The target is polyA polymerase from Lachnospiraceae.

Target sequence: MKIDKVKDIDQLFEVVDGCDGGVTLVTTEGDRLNIKSKLTQYVALSYIFTAGSRIGEMELLADKPEDEAKLKAYIDSQSK

Starting nanobody, numbered sequentially along the chain: QVQLVESGGGLVQAGGSLRLSCAASGFIFSKHEDWWYRQAPGKEREWVAAITSSGGLTWYADSVKGRFTISRDNAKNTVYLQMNSLKPEDTAVYYCNVKERLGPNVWEHYWGQGTQVTVSA

The two are predicted to dock like this:
Amino acid sequence: MKIDKVKDIDQLFEVVDGCDGGVTLVTTEGDRLNIKSKLTQYVALSYIFTAGSRIGEMELLADKPEDEAKLKAYIDSQSK
Amino acid sequence: QVQLVESGGGLVQAGGSLRLSCAASGFIFSKHEDWWYRQAPGKEREWVAAITSSGGLTWYADSVKGRFTISRDNAKNTVYLQMNSLKPEDTAVYYCNVKERLGPNVWEHYWGQGTQVTVSA
């Protein structure tokens, strides 16, 4: 799922923290970051803030369908 | 200690409706989520629907989206699952579940005993 509509990245990471399974952020360069780790979330913030117009190339992946549905619902709530 | 009691299950014909209830008791001092799962005979338990404790966010499995609605009444500490347009494949034991934050990055699921839903052709 795409993250370009997310207004509050810190809140997005709180939603990720509550996921039961793995969550991966794919960077504009194709690197895969396991953002269930707080250290990796700080790295991911750097990639997000430096992506600029390329944020639409980034992708968020959840291993469990219930986590994917939660993240999609959260991100969709941000598209106003 | 959180205790969960499901009710509202039963036998219904295909195309019918049922409303499940999950009454919670005990103290919940932190943010939590209320979840519905189901398990058919011979299958793994699968997620159905969930809602945040505030009621501000809901999410559903694709198999039930558009047919099922999760809601809550915080004054009664009760969560509901409205099931419309029921199909025989919806036949299962339905479990409510509280997912409670116990600490930083520590979440626990608390389960009810389940209620049977049977949908006949």

All structures and effects on binding are computational predictions, and none comes from an experiment.

What does E33I + K99Y + N105R do to the starting nanobody? Its Glu33 forms a salt bridge with target Lys70, and its Asn105 grazes target Asp17 and Lys38. Its Lys99 pairs with the target's Asp20, hydrogen-bonds to the Gly18 backbone and lies near the like charge of Lys70.

Result: Predicted binding is far weaker, and no reliable complex emerges. Losing the salt bridges probably costs more than relieving the repulsion gains.

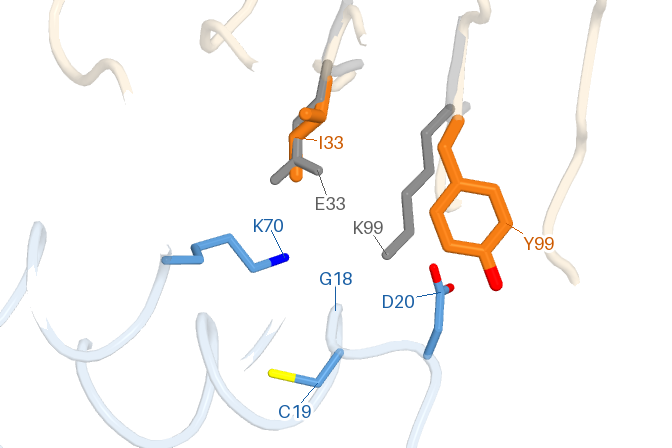
K99Y and E33I laid onto the parent's pose near target Gly18, Asp20 and Lys70, with old side chains gray, new ones orange and target residues blue. Throughout, dashed lines are the polar contacts of just the one model drawn; only those that persist from model to model count as bonds in the text.

How does L57F + T58L + N105K fare? In CDR2, Leu57 rests against target Ala73 and Tyr74, and Thr58 brushes Ala73. In CDR3, Asn105 lightly touches target Asp17 and Lys38.

Result: This candidate is much less likely to bind, by the model, which cannot place it with confidence. Phenylalanine may fit the helix surface less well than leucine, though the other changes could be responsible.

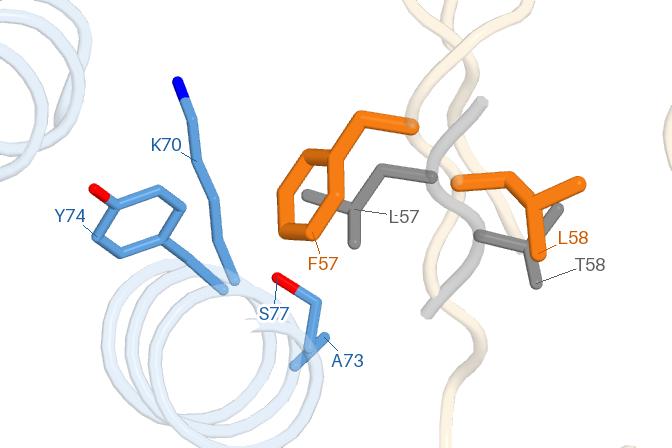
L57F and T58L beside target Lys70, Ala73 and Tyr74.

What about T52D + L57F + K99E + N105G? Binder Thr52 has no steady contact, while Leu57 meets target Ala73 and Tyr74, Lys99 holds target Gly18 and Asp20, and Asn105 skims target Asp17 and Lys38.

Result: The combination is computed to be very unfavorable, with no dependable pose. A likely cause is that Glu99 would face target Asp20, turning attraction into repulsion.

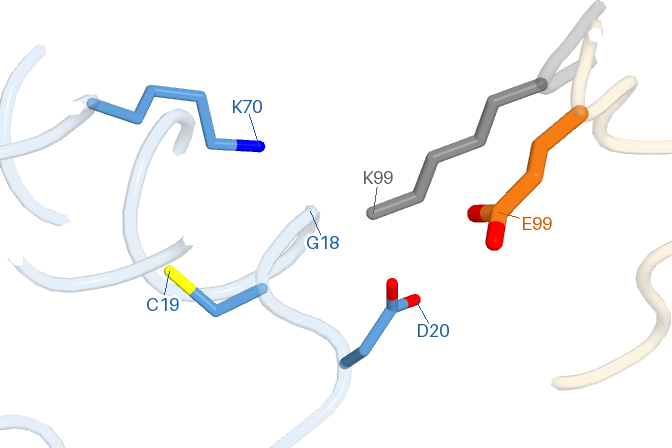
K99E overlaid on the parent's pose, with target Gly18, Asp20 and Lys70.

What follows from W35F + N105G? Trp35 in CDR1 lies against target Glu66, and binder Asn105 only just reaches target Asp17 and Lys38.

Result: Predicted binding is stronger, and this candidate becomes the parent sequence. Phe35 only grazes target Glu66, as Gly105 does target Asp17. However, binder Tyr37 now hydrogen-bonds to Glu66, and binder Trp59 to its backbone. The smaller ring may let these neighbors approach, although glycine's flexibility could also contribute.

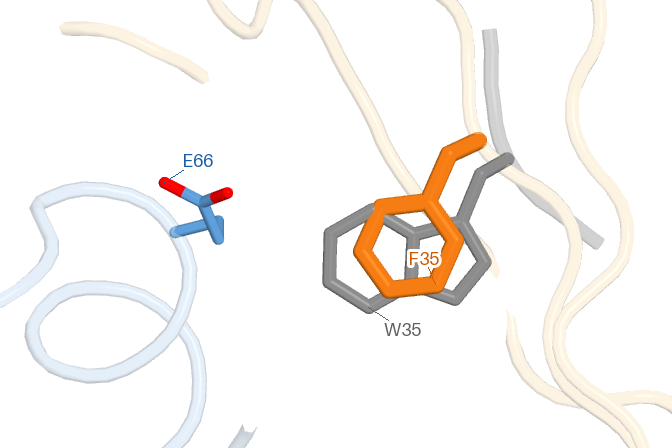
W35F next to target Glu66.

How does this parent respond to E33K + L57V + T58S + W107D? Its Glu33 pairs with target Lys70, Leu57 covers target Ala73 and Tyr74, Thr58 brushes Ala73, and Trp107 lies on target Gly18.

Result: By the model, binding is far less likely, and no convincing arrangement is found. Lys33 would confront target Lys70 with a like charge, and the smaller residues at 57 and 107 probably give up packing.

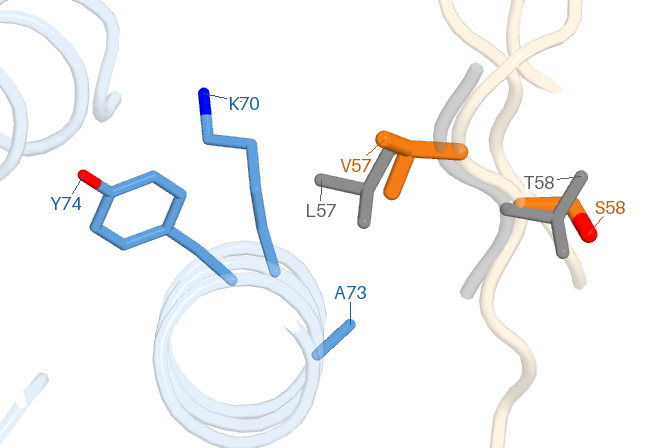
L57V and T58S superimposed on the parent's pose near target Lys70, Ala73 and Tyr74.

What happens with F29S + F35W + G56S + K99R? Binder Phe29 and Gly56 make no lasting contact, Phe35 grazes target Glu66, and Lys99 engages target Asp20 and the Gly18 backbone.

Result: Predicted binding is weaker. Arg99 keeps the salt bridge but loses the bond to Gly18. Trp35 presses on Glu66, and binder Lys31 and Arg101 reach target Glu14. Meanwhile, binder Leu57 leaves target Ala73 and Tyr74, and binder Trp59 loses its bond to the Glu66 backbone. The larger ring at 35 may be unsettling its neighbors.

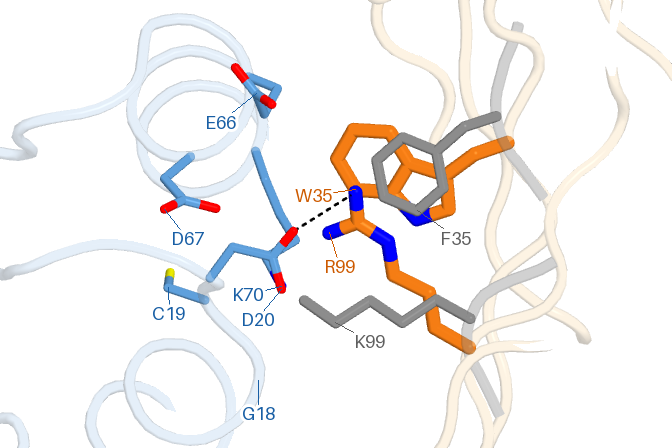
K99R and F35W with target Gly18, Asp20, Glu66, Asp67 and Lys70.

What if L57W + W59G moves a tryptophan along CDR2? Leu57 contacts target Ala73 and Tyr74, while Trp59 lies across target Ala69 and Lys70 and bonds to the Glu66 backbone.

Result: The pair is computed to be strongly unfavorable, and the binder shifts. Trp57 additionally reaches target Gln11 and Val15 and hydrogen-bonds to Ser77, while Gly59 has no steady partner. Binder Phe35 and Tyr37 find new contacts, but Glu33, Tyr37 and Trp47 lose their links to target Lys70, Glu66 and Pro65, respectively. The new contacts apparently cannot replace the arrangement around Trp59.

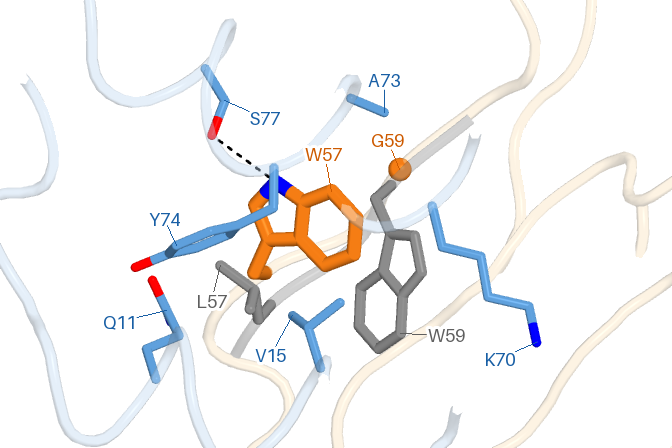
L57W and W59G, with the parent laid onto the candidate's pose, near target Gln11, Val15, Ala73, Tyr74 and Ser77.

Where does F29S + K99R + R101Y + W107N lead? Binder Phe29 and Arg101 lack steady contacts, Lys99 holds target Gly18 and Asp20, and Trp107 rests on Gly18.

Result: The candidate is more likely to bind, by the model, and becomes the parent sequence. Arg99 keeps the bond to Gly18 and forms salt bridges with both Asp20 and Asp67 of the target. Tyr101 settles against target Asp17 and Gly18, Asn107 hydrogen-bonds to Asp20 and the Gly18 backbone, and binder Phe35 now packs against target Glu66. Hydrogen-bond donors seem to suit this acidic patch. Since F29S and K99R also appear in a candidate with weaker predicted binding, any benefit from them probably depends on the surrounding residues.

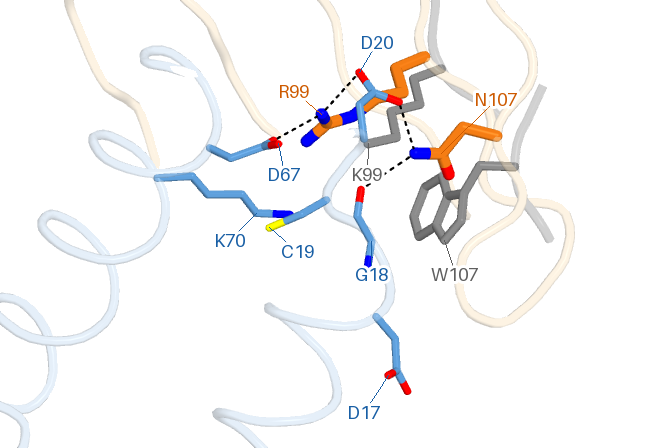
K99R and W107N among target Asp17, Gly18, Asp20, Asp67 and Lys70.

What is the effect of L57Y + W59M? Binder Leu57 sits on target Ala73 and Tyr74, and Trp59 spans target Ala69 and Lys70 while bonding to the Glu66 backbone.

Result: Predicted binding is much weaker, and the pose is uncertain. Methionine has neither tryptophan's flat face nor its ring NH donor, which may explain the loss, and tyrosine may also crowd position 57.

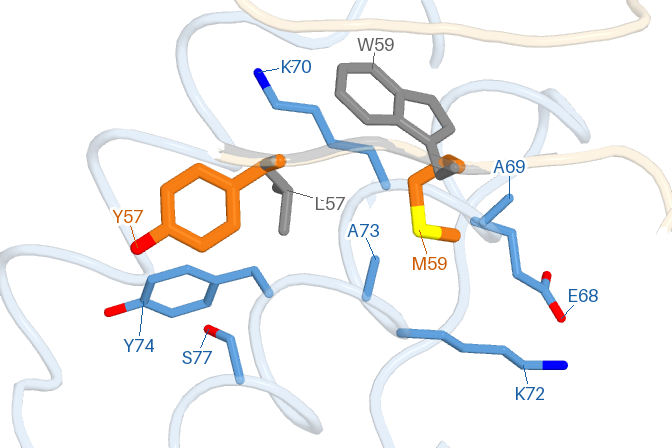
L57Y and W59M placed on the parent's pose beside target Ala69, Lys70, Ala73 and Tyr74.

How does F35W + Y101R + N107W + E108R compare? Binder Phe35 touches target Glu66, Tyr101 covers target Asp17 and Gly18, and Asn107 bonds to target Gly18 and Asp20. Binder Glu108 has no regular partner.

Result: These changes are computed to be highly unfavorable. Arg101 gains a salt bridge with target Glu14, but Trp107 rests on Gly18 without asparagine's hydrogen bonds. Trp35 still meets Glu66, while binder Tyr37 loses hold of it. The lost bonds plausibly outweigh the new charge pair.

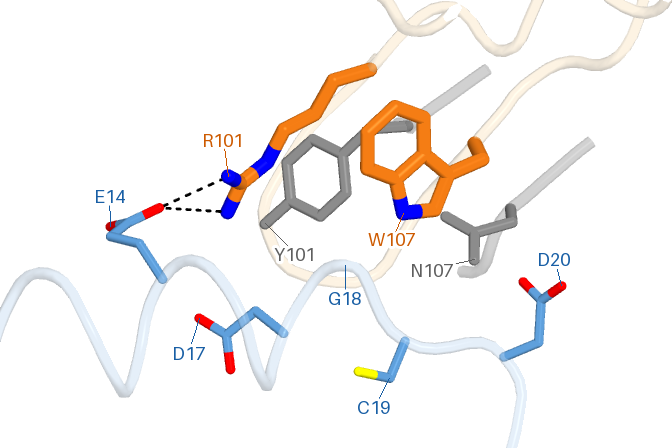
N107W and Y101R with target Glu14, Asp17, Gly18 and Asp20.

What comes of L57R + R99Q + G105N + H109Y? Binder Leu57 lies on target Ala73 and Tyr74, and Arg99 bridges target Asp20 and Asp67. In this parent, Gly105 shares a backbone-to-backbone hydrogen bond with target Asp17, and His109 bonds to target Asp20.

Result: The model finds binding far less likely and offers no trustworthy pose. Neutral glutamine cannot form arginine's salt bridges, and a charge at 57 probably suits the nonpolar patch poorly.

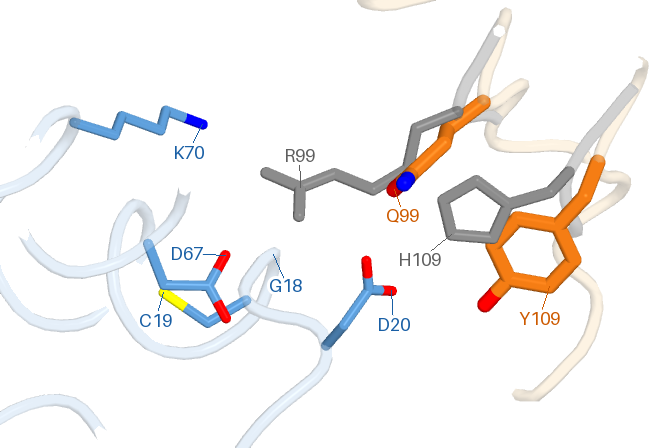
R99Q and H109Y overlaid on the parent's pose near target Gly18, Asp20 and Asp67.

What does S54N + T58I do in CDR2? Ser54 has no steady contact, and Thr58 only brushes target Ala73.

Result: Predicted binding is essentially unchanged, so the parent sequence stays. Asn54 and Ile58 remain as peripheral as the residues they replace, which probably explains the tolerance. Elsewhere, binder Leu57 takes up packing against target Lys70 as binder Glu33 gives it up, and binder Pro104 settles on target Asp17.

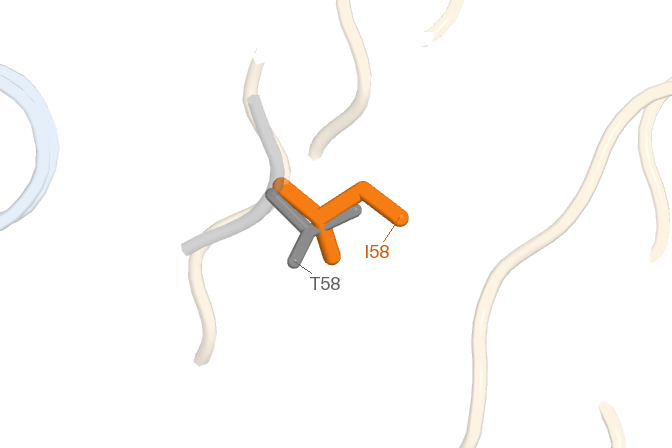
T58I, with no target residue near enough to be drawn.

And L57I + P104L + H109G? Binder Leu57 rests on target Ala73 and Tyr74, Pro104 skims target Asp17, and His109 hydrogen-bonds to target Asp20.

Result: This set is computed to be very unfavorable, leaving the binder without a clear placement. Glycine cannot supply histidine's side-chain bond, and replacing proline may loosen CDR3. Even isoleucine, which branches nearer the backbone than leucine, could disturb the fit.

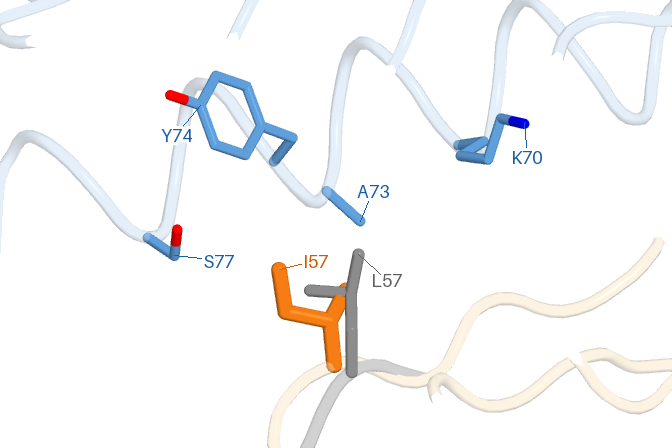
L57I beside target Lys70, Ala73 and Tyr74.

How does E33W + G105L + N107D turn out? Binder Glu33 packs and pairs with target Lys70, Gly105 bonds to the backbone of target Asp17, and Asn107 bonds to target Gly18 and Asp20.

Result: Predicted binding is far weaker, with no reliable complex. Tryptophan cannot keep the salt bridge, and Asp107 would replace a donor with a negative charge beside Asp20. Either could account for the loss, as could leucine's bulk at 105.

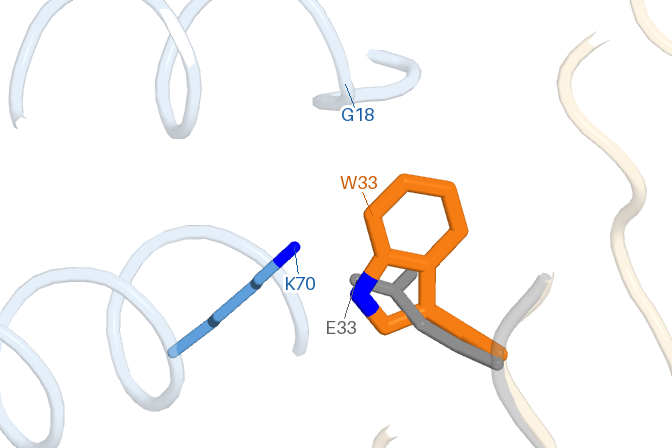
E33W laid onto the parent's pose, with target Gly18 and Lys70.

What should we expect from E33F + F35T + P104D? Binder Glu33 pairs with target Lys70, Phe35 lies against target Glu66, and Pro104 grazes target Asp17.

Result: The candidate is much less likely to bind, by the model, and its pose is unresolved. It gives up the acid at 33 and the ring at 35, and Asp104 may be repelled by Asp17.

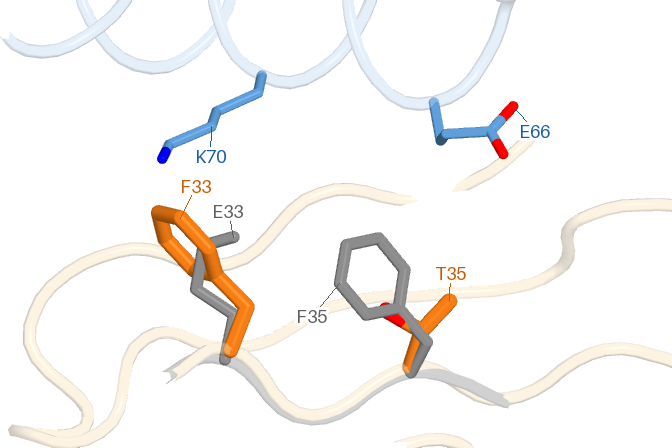
E33F and F35T superimposed on the parent's pose near target Glu66 and Lys70.

What happens under S54N + G56S + Y101R + N107W? Binder Ser54 and Gly56 have no steady contacts, Tyr101 covers target Asp17 and Gly18, and Asn107 bonds to target Gly18 and Asp20.

Result: Much weaker binding is predicted. Arg101 merely brushes target Glu14 and Asp17, and Trp107 skims target Asp17, Gly18 and Cys19. Binder Glu33 and Tyr37 also lose packing against target Lys70 and Glu66. Since Phe35 is retained and Asn54 and Ser56 stay off the target, the CDR3 changes are the likeliest cause.

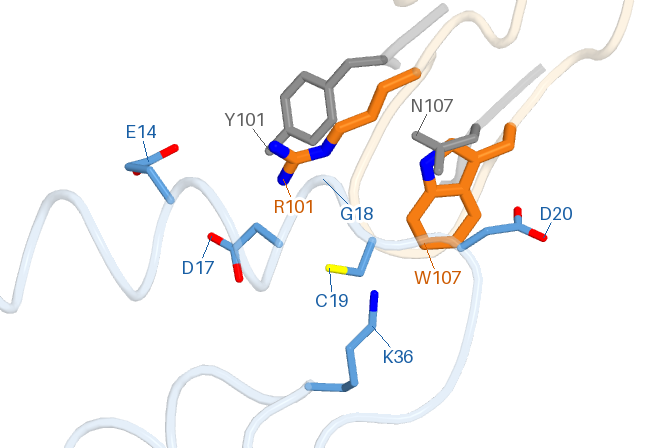
N107W and Y101R near target Glu14, Asp17, Gly18, Cys19 and Asp20.

How about D34I + S54N + G103A? Binder Asp34 and Ser54 make no lasting contact, and Gly103 lightly touches target Asp17.

Result: The combination is computed to be favorable and becomes the parent sequence. Ile34 and Asn54 stay off the target, and Ala103 still only grazes Asp17. Binder Pro104 gains packing against Asp17, and binder Glu33 loses packing against target Lys70 while keeping its salt bridge. Both packing shifts also accompany the neutral S54N + T58I, so the contacts do not explain the gain.

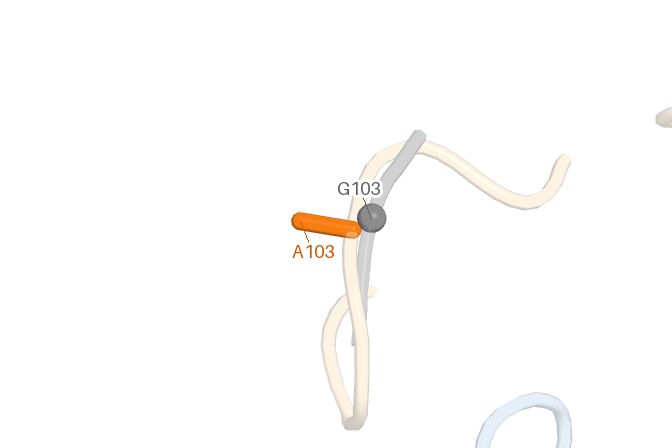
G103A, with no target residue close enough to appear.

What does E33N + Y101K bring? Binder Glu33 forms its salt bridge with target Lys70, and Tyr101 lies over target Asp17 and Gly18.

Result: Binding is far less likely, by the model, and no dependable pose appears. Asparagine is polar but lacks the charge to pair with Lys70, and lysine is probably a poor substitute for tyrosine's flat ring, even beside an aspartate.

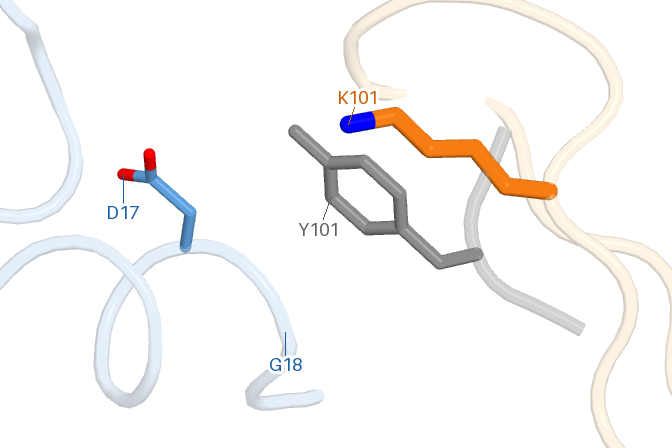
Y101K placed on the parent's pose beside target Asp17 and Gly18.

The best design carries F29S + D34I + W35F + S54N + K99R + R101Y + G103A + N105G + W107N. Its predicted binding is far stronger than that of the starting nanobody, and its interface is modelled with confidence.

Final sequence: QVQLVESGGGLVQAGGSLRLSCAASGFISSKHEIFWYRQAPGKEREWVAAITSNGGLTWYADSVKGRFTISRDNAKNTVYLQMNSLKPEDTAVYYCNVREYLAPGVNEHYWGQGTQVTVSA

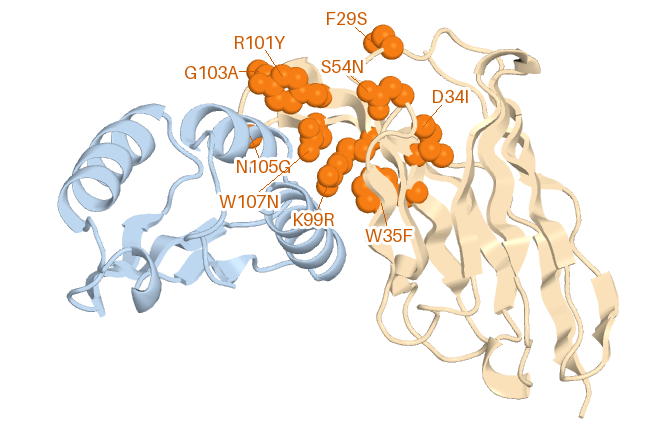
The whole final complex, with the target pale blue, the binder pale orange and side chains that differ from the start as orange spheres.

What, then, does this target want from a binder? Around its Asp17, Gly18 and Asp20, the predictions favor hydrogen-bond donors and a well-placed positive charge from CDR3. Arg99 bridges target Asp20 and Asp67, Asn107 and His109 bond to Asp20, and both Arg99 and Asn107 reach the backbone of target Gly18. Tyr101 and Pro104 supply packing against target Asp17, while the small Gly105 meets it backbone to backbone.

Along the target helix from Pro65 to Tyr74, the predictions favor aromatic and nonpolar side chains, together with an acid, binder Glu33, opposite target Lys70. The binder's Phe35 and framework Tyr37 and Trp47 gather around target Glu66. Trp59 bonds to that residue's backbone and covers target Ala69 and Lys70, and Leu57 fits against target Ala73 and Tyr74.

The predictions disfavor replacing binder Glu33, Leu57, Trp59 or His109, removing the positive charge at 99, restoring tryptophan at 35 or 107, trading Tyr101 for a basic residue, and placing acids near target Asp20. Binder positions 54 and 58 appear more tolerant. Because every candidate combines several changes, these preferences are inferred from recurring patterns, and no single change is tested alone.